The target was bacterial holo-[acyl-carrier-protein] synthase, the enzyme that attaches the phosphopantetheine arm to acyl carrier protein. The site posed a mixed chemical problem: a helical surface crowded with arginines, whose positive charges call for acidic partners, interrupted by greasy and aromatic side chains that call for close packing. The binder was a nanobody, which had to meet both demands with three short loops.

Target sequence: MAVSGVGVDLVQVKRIEAMFNRFPDRVRNRIFTSAEVEFCEGIAGKYLSYAGRFAAKEAFAKALGTGLRGVIGWQEIEICDNERSRPTIKVKGRAQEYLGKRKVHLSITHLPDYAAAVVVIED

Starting nanobody: QVQLVESGGGLVQAGGSLRLSCAASGSDFIPDFMGWYRQAPGKQRDFLAVIDDDGGTDYADSVKGRFTISRDNAKNTAYLQMNSLKVEDTAVYYCAALLFRGERDLYWGQGTQVTVSS

Computed backbone of the complex, before any changes:
Amino acid sequence: MAVSGVGVDLVQVKRIEAMFNRFPDRVRNRIFTSAEVEFCEGIAGKYLSYAGRFAAKEAFAKALGTGLRGVIGWQEIEICDNERSRPTIKVKGRAQEYLGKRKVHLSITHLPDYAAAVVVIED
Amino acid sequence: QVQLVESGGGLVQAGGSLRLSCAASGSDFIPDFMGWYRQAPGKQRDFLAVIDDDGGTDYADSVKGRFTISRDNAKNTAYLQMNSLKVEDTAVYYCAALLFRGERDLYWGQGTQVTVSS
Repeated sequence: MAVSGVGVDLVQVKRIEAMFNRFPDRVRNRIFTSAEVEFCEGIAGKYLSYAGRFAAKEAFAKALGTGLRGVIGWQEIEICDNERSRPTIKVKGRAQEYLGKRKVHLSITHLPDYAAAVVVIED
Repeated sequence: QVQLVESGGGLVQAGGSLRLSCAASGSDFIPDFMGWYRQAPGKQRDFLAVIDDDGGTDYADSVKGRFTISRDNAKNTAYLQMNSLKVEDTAVYYCAALLFRGERDLYWGQGTQVTVSS
């Protein structure tokens, strides 16, 4: 077992909120999957949840070493919540091709103003 | 840093057309979104159109059917084709770019004047 990548990202919640307020739903729907939107829109503090997912996608791309733009798409990465369990990452398309069969670990934490995520990829 | 330069503004008679251009420079990456806004005297800056890096678009209701946004990623340039122009379209038109990077996410151009005469 070896760590093949680590990524971390920190996101201001107010920047996510400002982005959603300034642009039409198309920007939101470009970044987040329909399942993610459905989950976030159904809870209080939705921008905190969006910020956590944004941070997780950035952290994953950093850990993978590809970045997002022109290599893998935002919609190819989905942060999944299962009731009382930790969030997990589901990938498809090019993100899956780059990841291969490696295991991915995710942790998300937040304060009122910030969300942070760490992703570890192991061989 | 990213810089946006608009061109193509000017004076046009009602019913006419103009095409605005916005060239982005100063980044190794193309913007995730490019868009157009306008500001008439004494009013707030209003959203008009946005295009993502895959060519998906969205428009304000006030310009749907008359304005078309497009982009050329090789030239890092966005365009706004404005048809059937009306006097109420008179405004300063601003280009915007959104990059999901760490420091800033939204960049503005300096604006180009569009004046529609009757």

Both chains are numbered sequentially. Structures and outcomes alike were computed, and no experiment stands behind any of them.

On the target, Arg15, Arg22, Arg26, Arg30 and Arg69 supplied most of the charge, while Met19, Phe23, Val27, Ile31, Phe54 and Trp74 formed the greasy patches. In the starting model, binder residues Asp52, Asp53 and Asp54 in CDR2 paired with target Arg30, and binder Phe100 in CDR3 reached Met19, Ile31, Phe54 and Trp74.

## Round 1: Leu99 to Tyr and Arg104 to Gln

Both changes lay in CDR3. Leu99 had no lasting contact with the target, and Arg104 only grazed target Arg15. What was modeled in this round was the pair together, and it appeared to enhance binding to the target. Tyr99 and Gln104 each gained a hydrogen bond to Arg15 through their own backbones. Removing a positive charge beside Arg15 probably eased repulsion, though the two changes were not separated. Both were carried forward into the new reference.

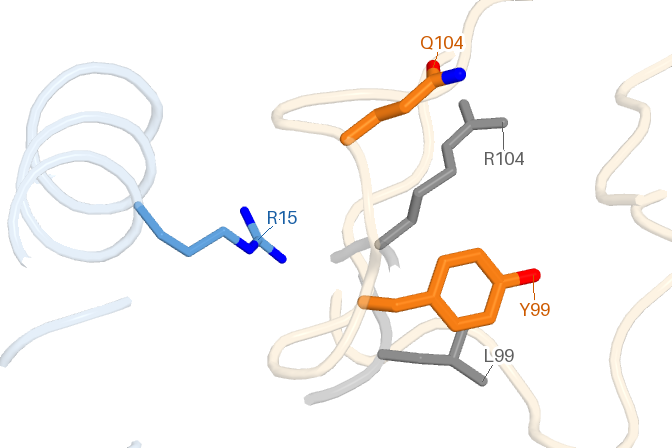
Leu99 to Tyr and Arg104 to Gln near target Arg15, with old side chains in gray, new ones in orange and the target's residue in blue. Dashes in these pictures mark polar contacts in a single prediction; only those that persist from model to model count as bonds in the text.

## Round 2: Phe33 to Asn and Leu98 to Ser

Phe33, in CDR1, lay against target Phe23, Arg26, Val27 and Arg30. Leu98, in CDR3, rested on Met19 and Phe23. The predicted engagement of the Phe33 to Asn, Leu98 to Ser variant likely faded, and by a wide margin. The model could not place the new side chains with confidence, so no replacement contacts can be described. Swapping two greasy residues for small polar ones probably cost packing on this patch, but the share of each is unknown. The reference stayed as it was.

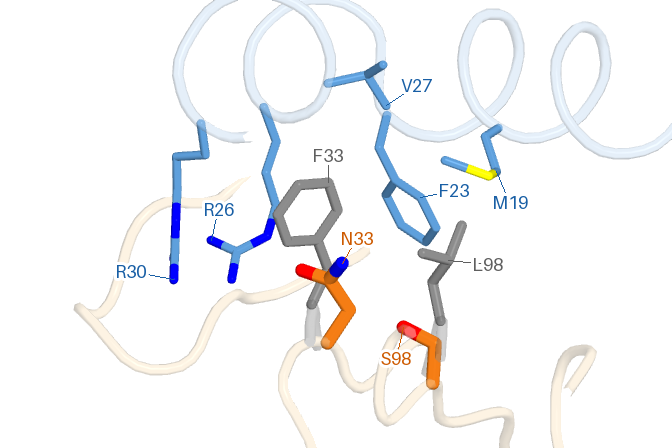
Phe33 to Asn and Leu98 to Ser, shown with target Met19, Phe23, Arg26, Val27 and Arg30.

## Round 3: Arg101 to Lys

In the reference, Arg101 of CDR3 packed against target Glu58 and formed a salt bridge with it. Predicted binding by the Arg101 to Lys variant trailed that of the reference. Lys101 found no steady partner, and the binder shifted in its pose; salt bridges from Asp52 to Arg26 and from Asp105 to Arg22 also disappeared. Lysine keeps the positive charge, so charge alone was apparently not enough here, and arginine's larger, flatter head group may have suited Glu58 better. The change was dropped.

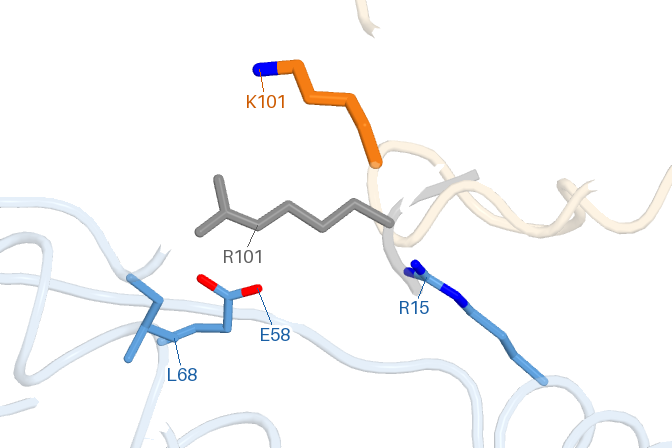
Arg101 to Lys, shown with target Arg15, Glu58 and Leu68.

## Round 4: Asp54 to Ser

Asp54, in CDR2, held a salt bridge with target Arg30. According to the prediction, Asp54 to Ser made the binder worse at holding the target. Ser54 came only marginally near Leu68, Gly70, Val71 and Ile72. Elsewhere, Asp52 lost its bridge to Arg26 and Gly102 its backbone hydrogen bond to Arg15. The likeliest reason is simple: serine is uncharged and cannot replace an acid opposite an arginine. Asp54 was kept.

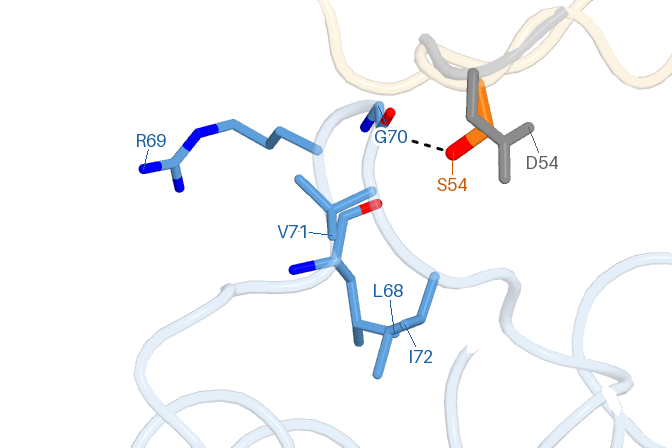
Asp54 to Ser, shown with target Leu68, Arg69, Gly70, Val71 and Ile72.

## Round 5: Asp28 to Thr and Phe33 to Leu

Asp28, in CDR1, had no steady contact with the target. Phe33 again lay across Phe23, Arg26, Val27 and Arg30. In the model, the Asp28 to Thr, Phe33 to Leu variant looked like a better binder than the reference. Thr28 still touched nothing steadily, while Leu33 kept Phe23 and Arg26 but gave up Val27 and Arg30. Tyr37 newly packed on Phe23. Fewer contacts at position 33 do not explain a gain, and the pair leaves the credit undivided. Both changes joined the reference.

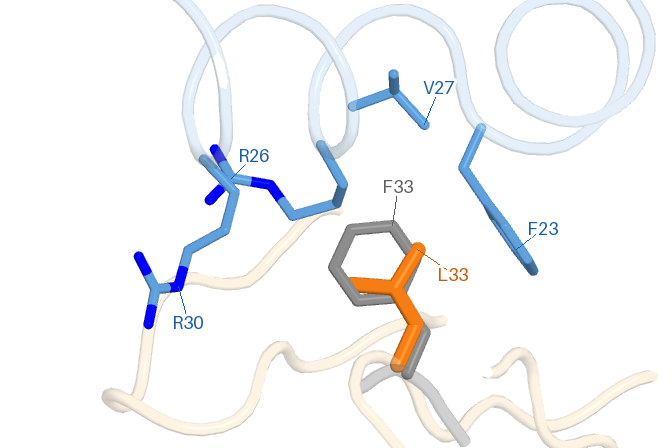
Phe33 to Leu, shown with target Phe23, Arg26, Val27 and Arg30.

## Round 6: Asp32 to Gly and Leu106 to Met

Asp32, in CDR1, sat at the edge of contact with target Arg69, and Leu106, in CDR3, packed on Arg22 and Phe23. What was modeled in this round was the two changes together, and they appeared to impair binding to the target. Met106 kept both of leucine's contacts, whereas Gly32 had none. The pose moved, and Phe47 and Tyr37 no longer packed on Phe23. Loss of a negative charge near Arg69 may have contributed, but the pair does not isolate it. The reference was unchanged.

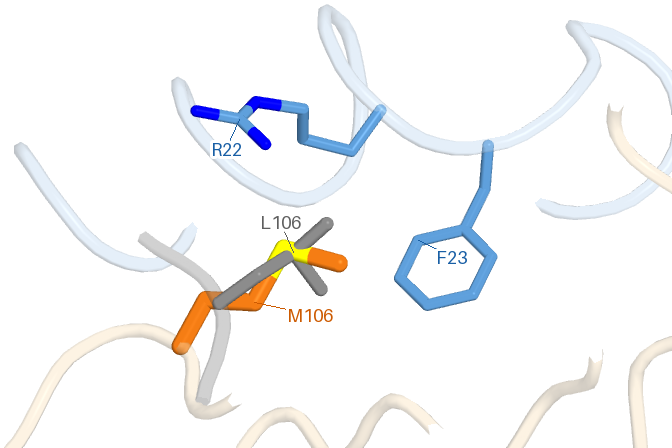
Leu106 to Met, shown with target Arg22 and Phe23.

## Round 7: Phe100 to Val and Asp105 to Tyr

Phe100 filled a pocket lined by target Arg30, Ile31, Phe54 and Trp74. Asp105 packed on Arg22 and bridged to it. The modelled engagement of the Phe100 to Val, Asp105 to Tyr variant likely faded, again steeply. Val100 reached only Phe54 and Trp74, and Tyr105 turned to Arg15 and Ala18 without a salt bridge. Tyr99 also lost its backbone hydrogen bond to Arg15. A smaller side chain in the pocket and a missing acid beside the arginines both plausibly hurt; their shares cannot be told apart. Neither change was retained.

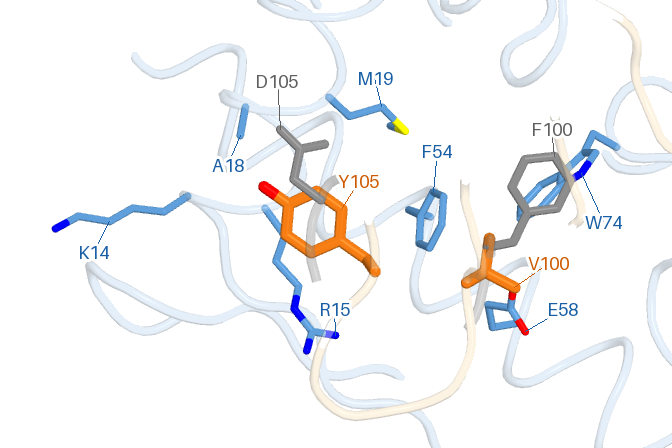
Phe100 to Val and Asp105 to Tyr, shown with target Lys14, Arg15, Ala18, Met19, Phe54, Glu58 and Trp74.

## Round 8: Tyr99 to Leu and Glu103 to Gly

Tyr99 touched the target through its backbone, hydrogen bonded to Arg15, and Glu103 had no steady contact. Predicted binding by the Tyr99 to Leu, Glu103 to Gly variant trailed that of the reference by a large margin. Neither new residue could be placed confidently. The old contacts do not explain so deep a fall, and the starting design had carried Leu99 with a modelled interface intact. Glycine's added flexibility at position 103 is one possible cause. The reference stood.

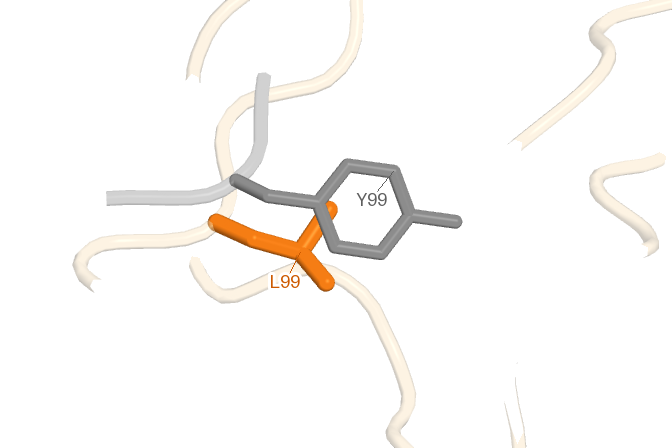
Tyr99 to Leu, with no target residue close enough to be drawn.

## Round 9: Leu106 to Asp

Leu106 still packed on target Arg22 and Phe23. According to the prediction, Leu106 to Asp made the binder better at holding the target. Asp106 gave up Phe23 but stayed against Arg22 and added a salt bridge to it. Tyr37 gained a hydrogen bond from its side chain to the backbone of Arg22, and Asp52 bridged to Arg30. With only one change made, the gain probably reflects an acid placed opposite an arginine. Asp106 entered the reference.

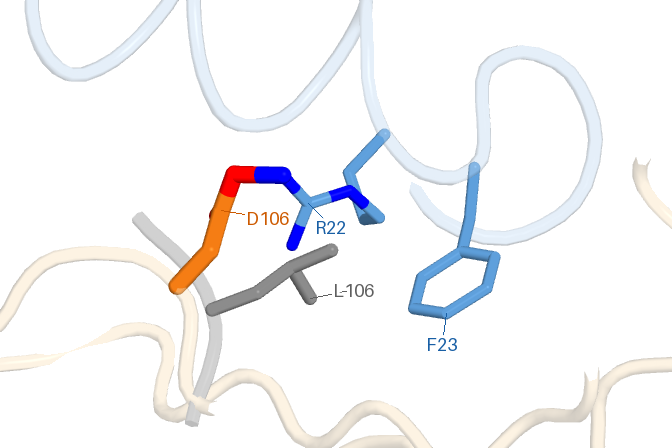
Leu106 to Asp, shown with target Arg22 and Phe23.

## Round 10: Leu98 to Pro

Leu98 rested on target Met19 and Phe23 from within CDR3. In the model, the Leu98 to Pro variant looked like a far worse binder than the reference. Pro98 had no reliable placement, so its contacts cannot be read. Proline is also greasy, which makes lost hydrophobicity a poor explanation; its rigid ring more likely disturbed the loop's backbone. Leu98 was kept.

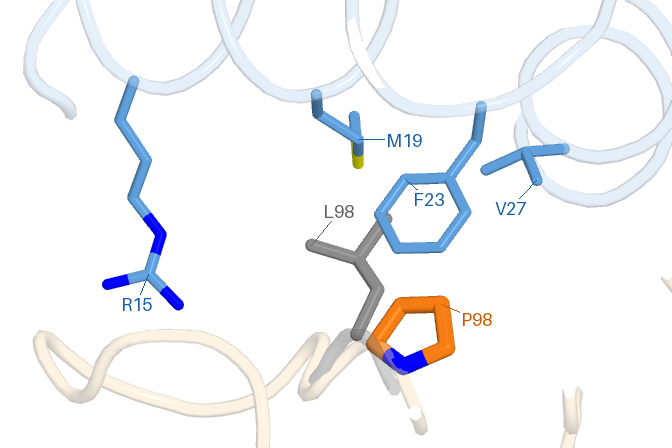
Leu98 to Pro, shown with target Arg15, Met19, Phe23 and Val27.

## Round 11: Phe100 to Leu and Asp106 to Tyr

Phe100 occupied the pocket of Arg30, Ile31, Phe54 and Trp74, and Asp106 bridged to Arg22. What was modeled in this round was both changes at once, and they appeared to impair binding to the target severely. Leu100 kept Arg30 and Ile31 and made a backbone hydrogen bond to Trp74, but no longer packed on Phe54 or Trp74. Tyr106 lay on Ala18 and Arg22 without a charge to offer. The pose shifted, and Asp52 lost its packing on Arg26 and Arg30. Loss of the aromatic ring and of the acid may both have mattered. The reference was unchanged.

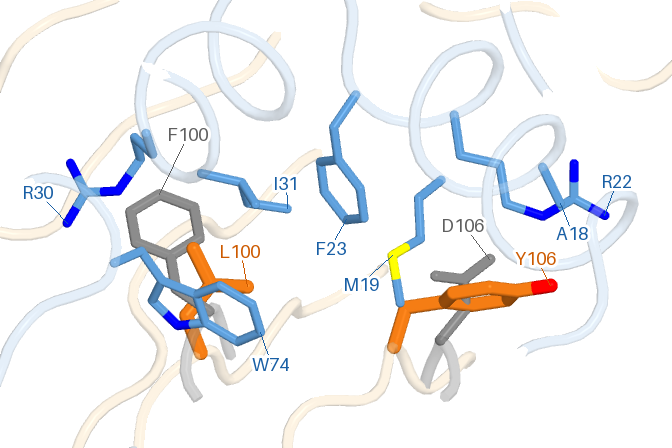
Phe100 to Leu and Asp106 to Tyr, shown with target Ala18, Met19, Arg22, Phe23, Arg30, Ile31 and Trp74.

## Round 12: Leu33 to Phe and Asp106 to Leu

These changes restored the starting residues at two positions. Leu33 packed on target Phe23 and Arg26; Asp106 packed on Arg22 and bridged to it. The predicted engagement of the Leu33 to Phe, Asp106 to Leu variant likely faded, by a large step. Phe33 packed on Arg26, Val27 and Arg30 but not Phe23, while Leu106 touched Arg22 and Phe23 without a salt bridge. The missing acid is a likely contributor, in keeping with round 9, though phenylalanine's part remains open. Leu33 and Asp106 stayed.

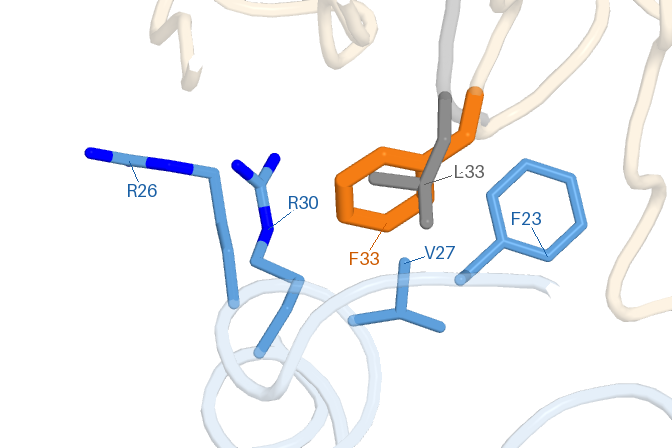
Leu33 to Phe, shown with target Phe23, Arg26, Val27 and Arg30.

## Round 13: Phe100 to Arg and Arg101 to Leu

Phe100 held the aromatic pocket, and its neighbor Arg101 bridged to Glu58. Predicted binding by the Phe100 to Arg, Arg101 to Leu variant trailed that of the reference by a wide margin. The roles had largely swapped: Arg100 bridged to Glu58, and Leu101 packed on Met19, Ile31, Phe54 and Trp74. The binder shifted, and Leu33 and Asp52 stopped packing on Arg26. Leucine, smaller and not aromatic, was probably a poorer filler for the pocket. Neither change was adopted.

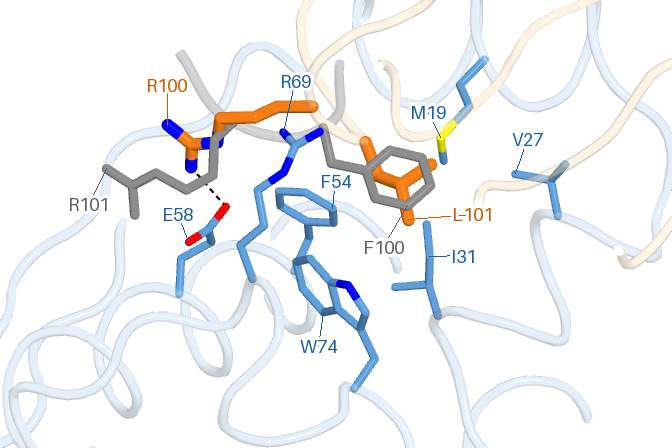
Phe100 to Arg and Arg101 to Leu, shown with target Met19, Val27, Ile31, Phe54, Glu58, Arg69 and Trp74.

## Round 14: Phe29 to Asp and Thr57 to Phe

Phe29, in CDR1, skimmed target Arg69, and Thr57, in CDR2, made a backbone hydrogen bond to Arg26. According to the prediction, Phe29 to Asp with Thr57 to Phe made the binder better at holding the target. Asp29 formed a salt bridge with Arg69, while Phe57 had only a fleeting contact with Arg26. Asp105 gained a backbone hydrogen bond to Arg15. The new charge pair at Arg69 is the likelier source of the gain, though the changes were not tested apart. Both were carried forward.

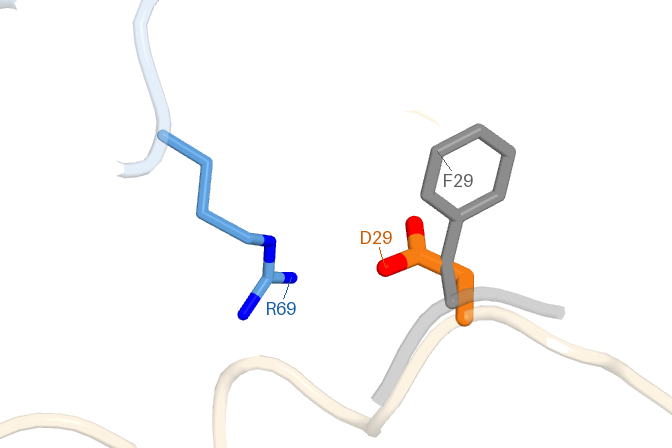
Phe29 to Asp, shown with target Arg69.

## Round 15: Asp52 to Glu

Asp52, in CDR2, packed on target Arg26 and Arg30 and bridged to both. In the model, the Asp52 to Glu variant looked like a much worse binder than the reference. Glu52 retained all of those contacts, so the fall must lie elsewhere. Asp58 lost the hydrogen bond from its side chain to the backbone of Arg26, and Gln104 lost its backbone bond to Arg15. Glutamate's extra length may have disturbed the surrounding fit. Asp52 was kept.

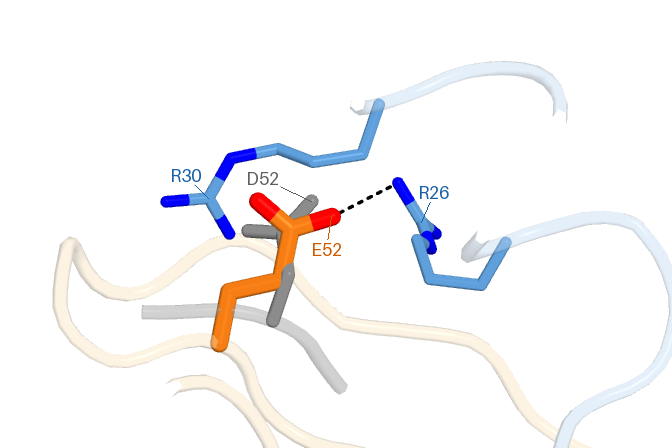
Asp52 to Glu, shown with target Arg26 and Arg30.

## Round 16: Leu33 to Glu and Gln104 to Tyr

Leu33 packed on target Phe23, Arg26 and Val27, and Gln104 made a backbone hydrogen bond to Arg15. What was modeled in this round was the two changes combined, and they appeared to impair binding to the target. Glu33 bridged to Arg26 and Arg30 and kept Val27, but left Phe23; Tyr104 had no steady contact. Phe47 and Val50 also moved from Phe23 to Pro24. The added charge pairs probably did not repay the lost greasy packing. The reference stood.

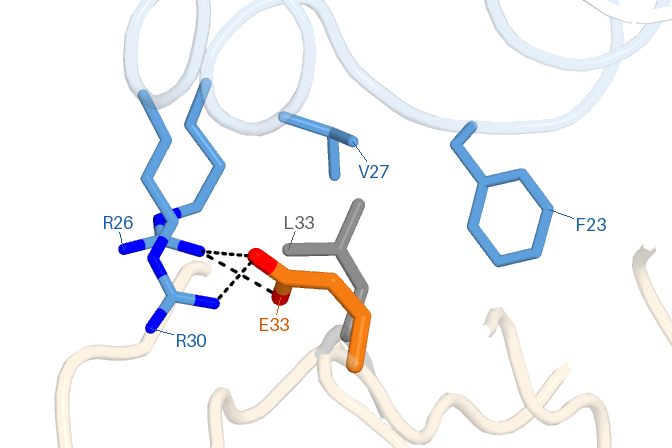
Leu33 to Glu, shown with target Phe23, Arg26, Val27 and Arg30.

## The best design overall

The best design was the reference set in round 14, predicted to bind far better than the starting nanobody. It carried Thr28, Asp29, Leu33, Phe57, Tyr99, Gln104 and Asp106.

Final nanobody: QVQLVESGGGLVQAGGSLRLSCAASGSTDIPDLMGWYRQAPGKQRDFLAVIDDDGGFDYADSVKGRFTISRDNAKNTAYLQMNSLKVEDTAVYYCAALYFRGEQDDYWGQGTQVTVSS

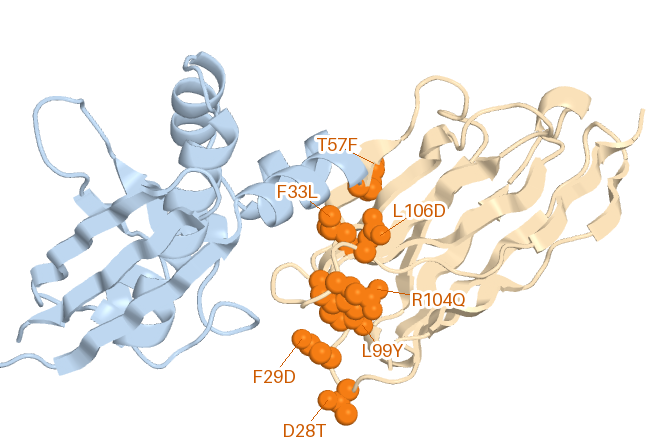
The whole final complex, with the target in pale blue, the binder in pale orange and the side chains that differ from the start as orange spheres.

## What this site asks of a binder

The predictions favored acids spread across the arginines. Asp106 opposite Arg22 had the clearest support, and Asp29 opposite Arg69 arrived with a gain shared with Phe57. Asp52 served Arg26 and Arg30, where even glutamate was predicted to be much worse. Asp54 was better than serine when tested, although it had no listed contact in the final model.

They also favored a large aromatic at position 100, in the pocket of Met19, Ile31, Phe54 and Trp74. Valine, leucine and arginine there all came with steep predicted losses, each alongside a second change. Next to it, Arg101 suited Glu58 better than lysine did. Leucine at 98 should be left alone, since proline was strongly disfavored, and leucine at 33 was the best residue tried, though always tested in pairs. Tyr99 and Gln104 reached Arg15 through their backbones, so their value probably lies in loop shape more than in side chain contact.

What to avoid, on these predictions, is trading acids for neutral residues beside the arginines, shrinking the aromatic at 100, or placing proline at 98.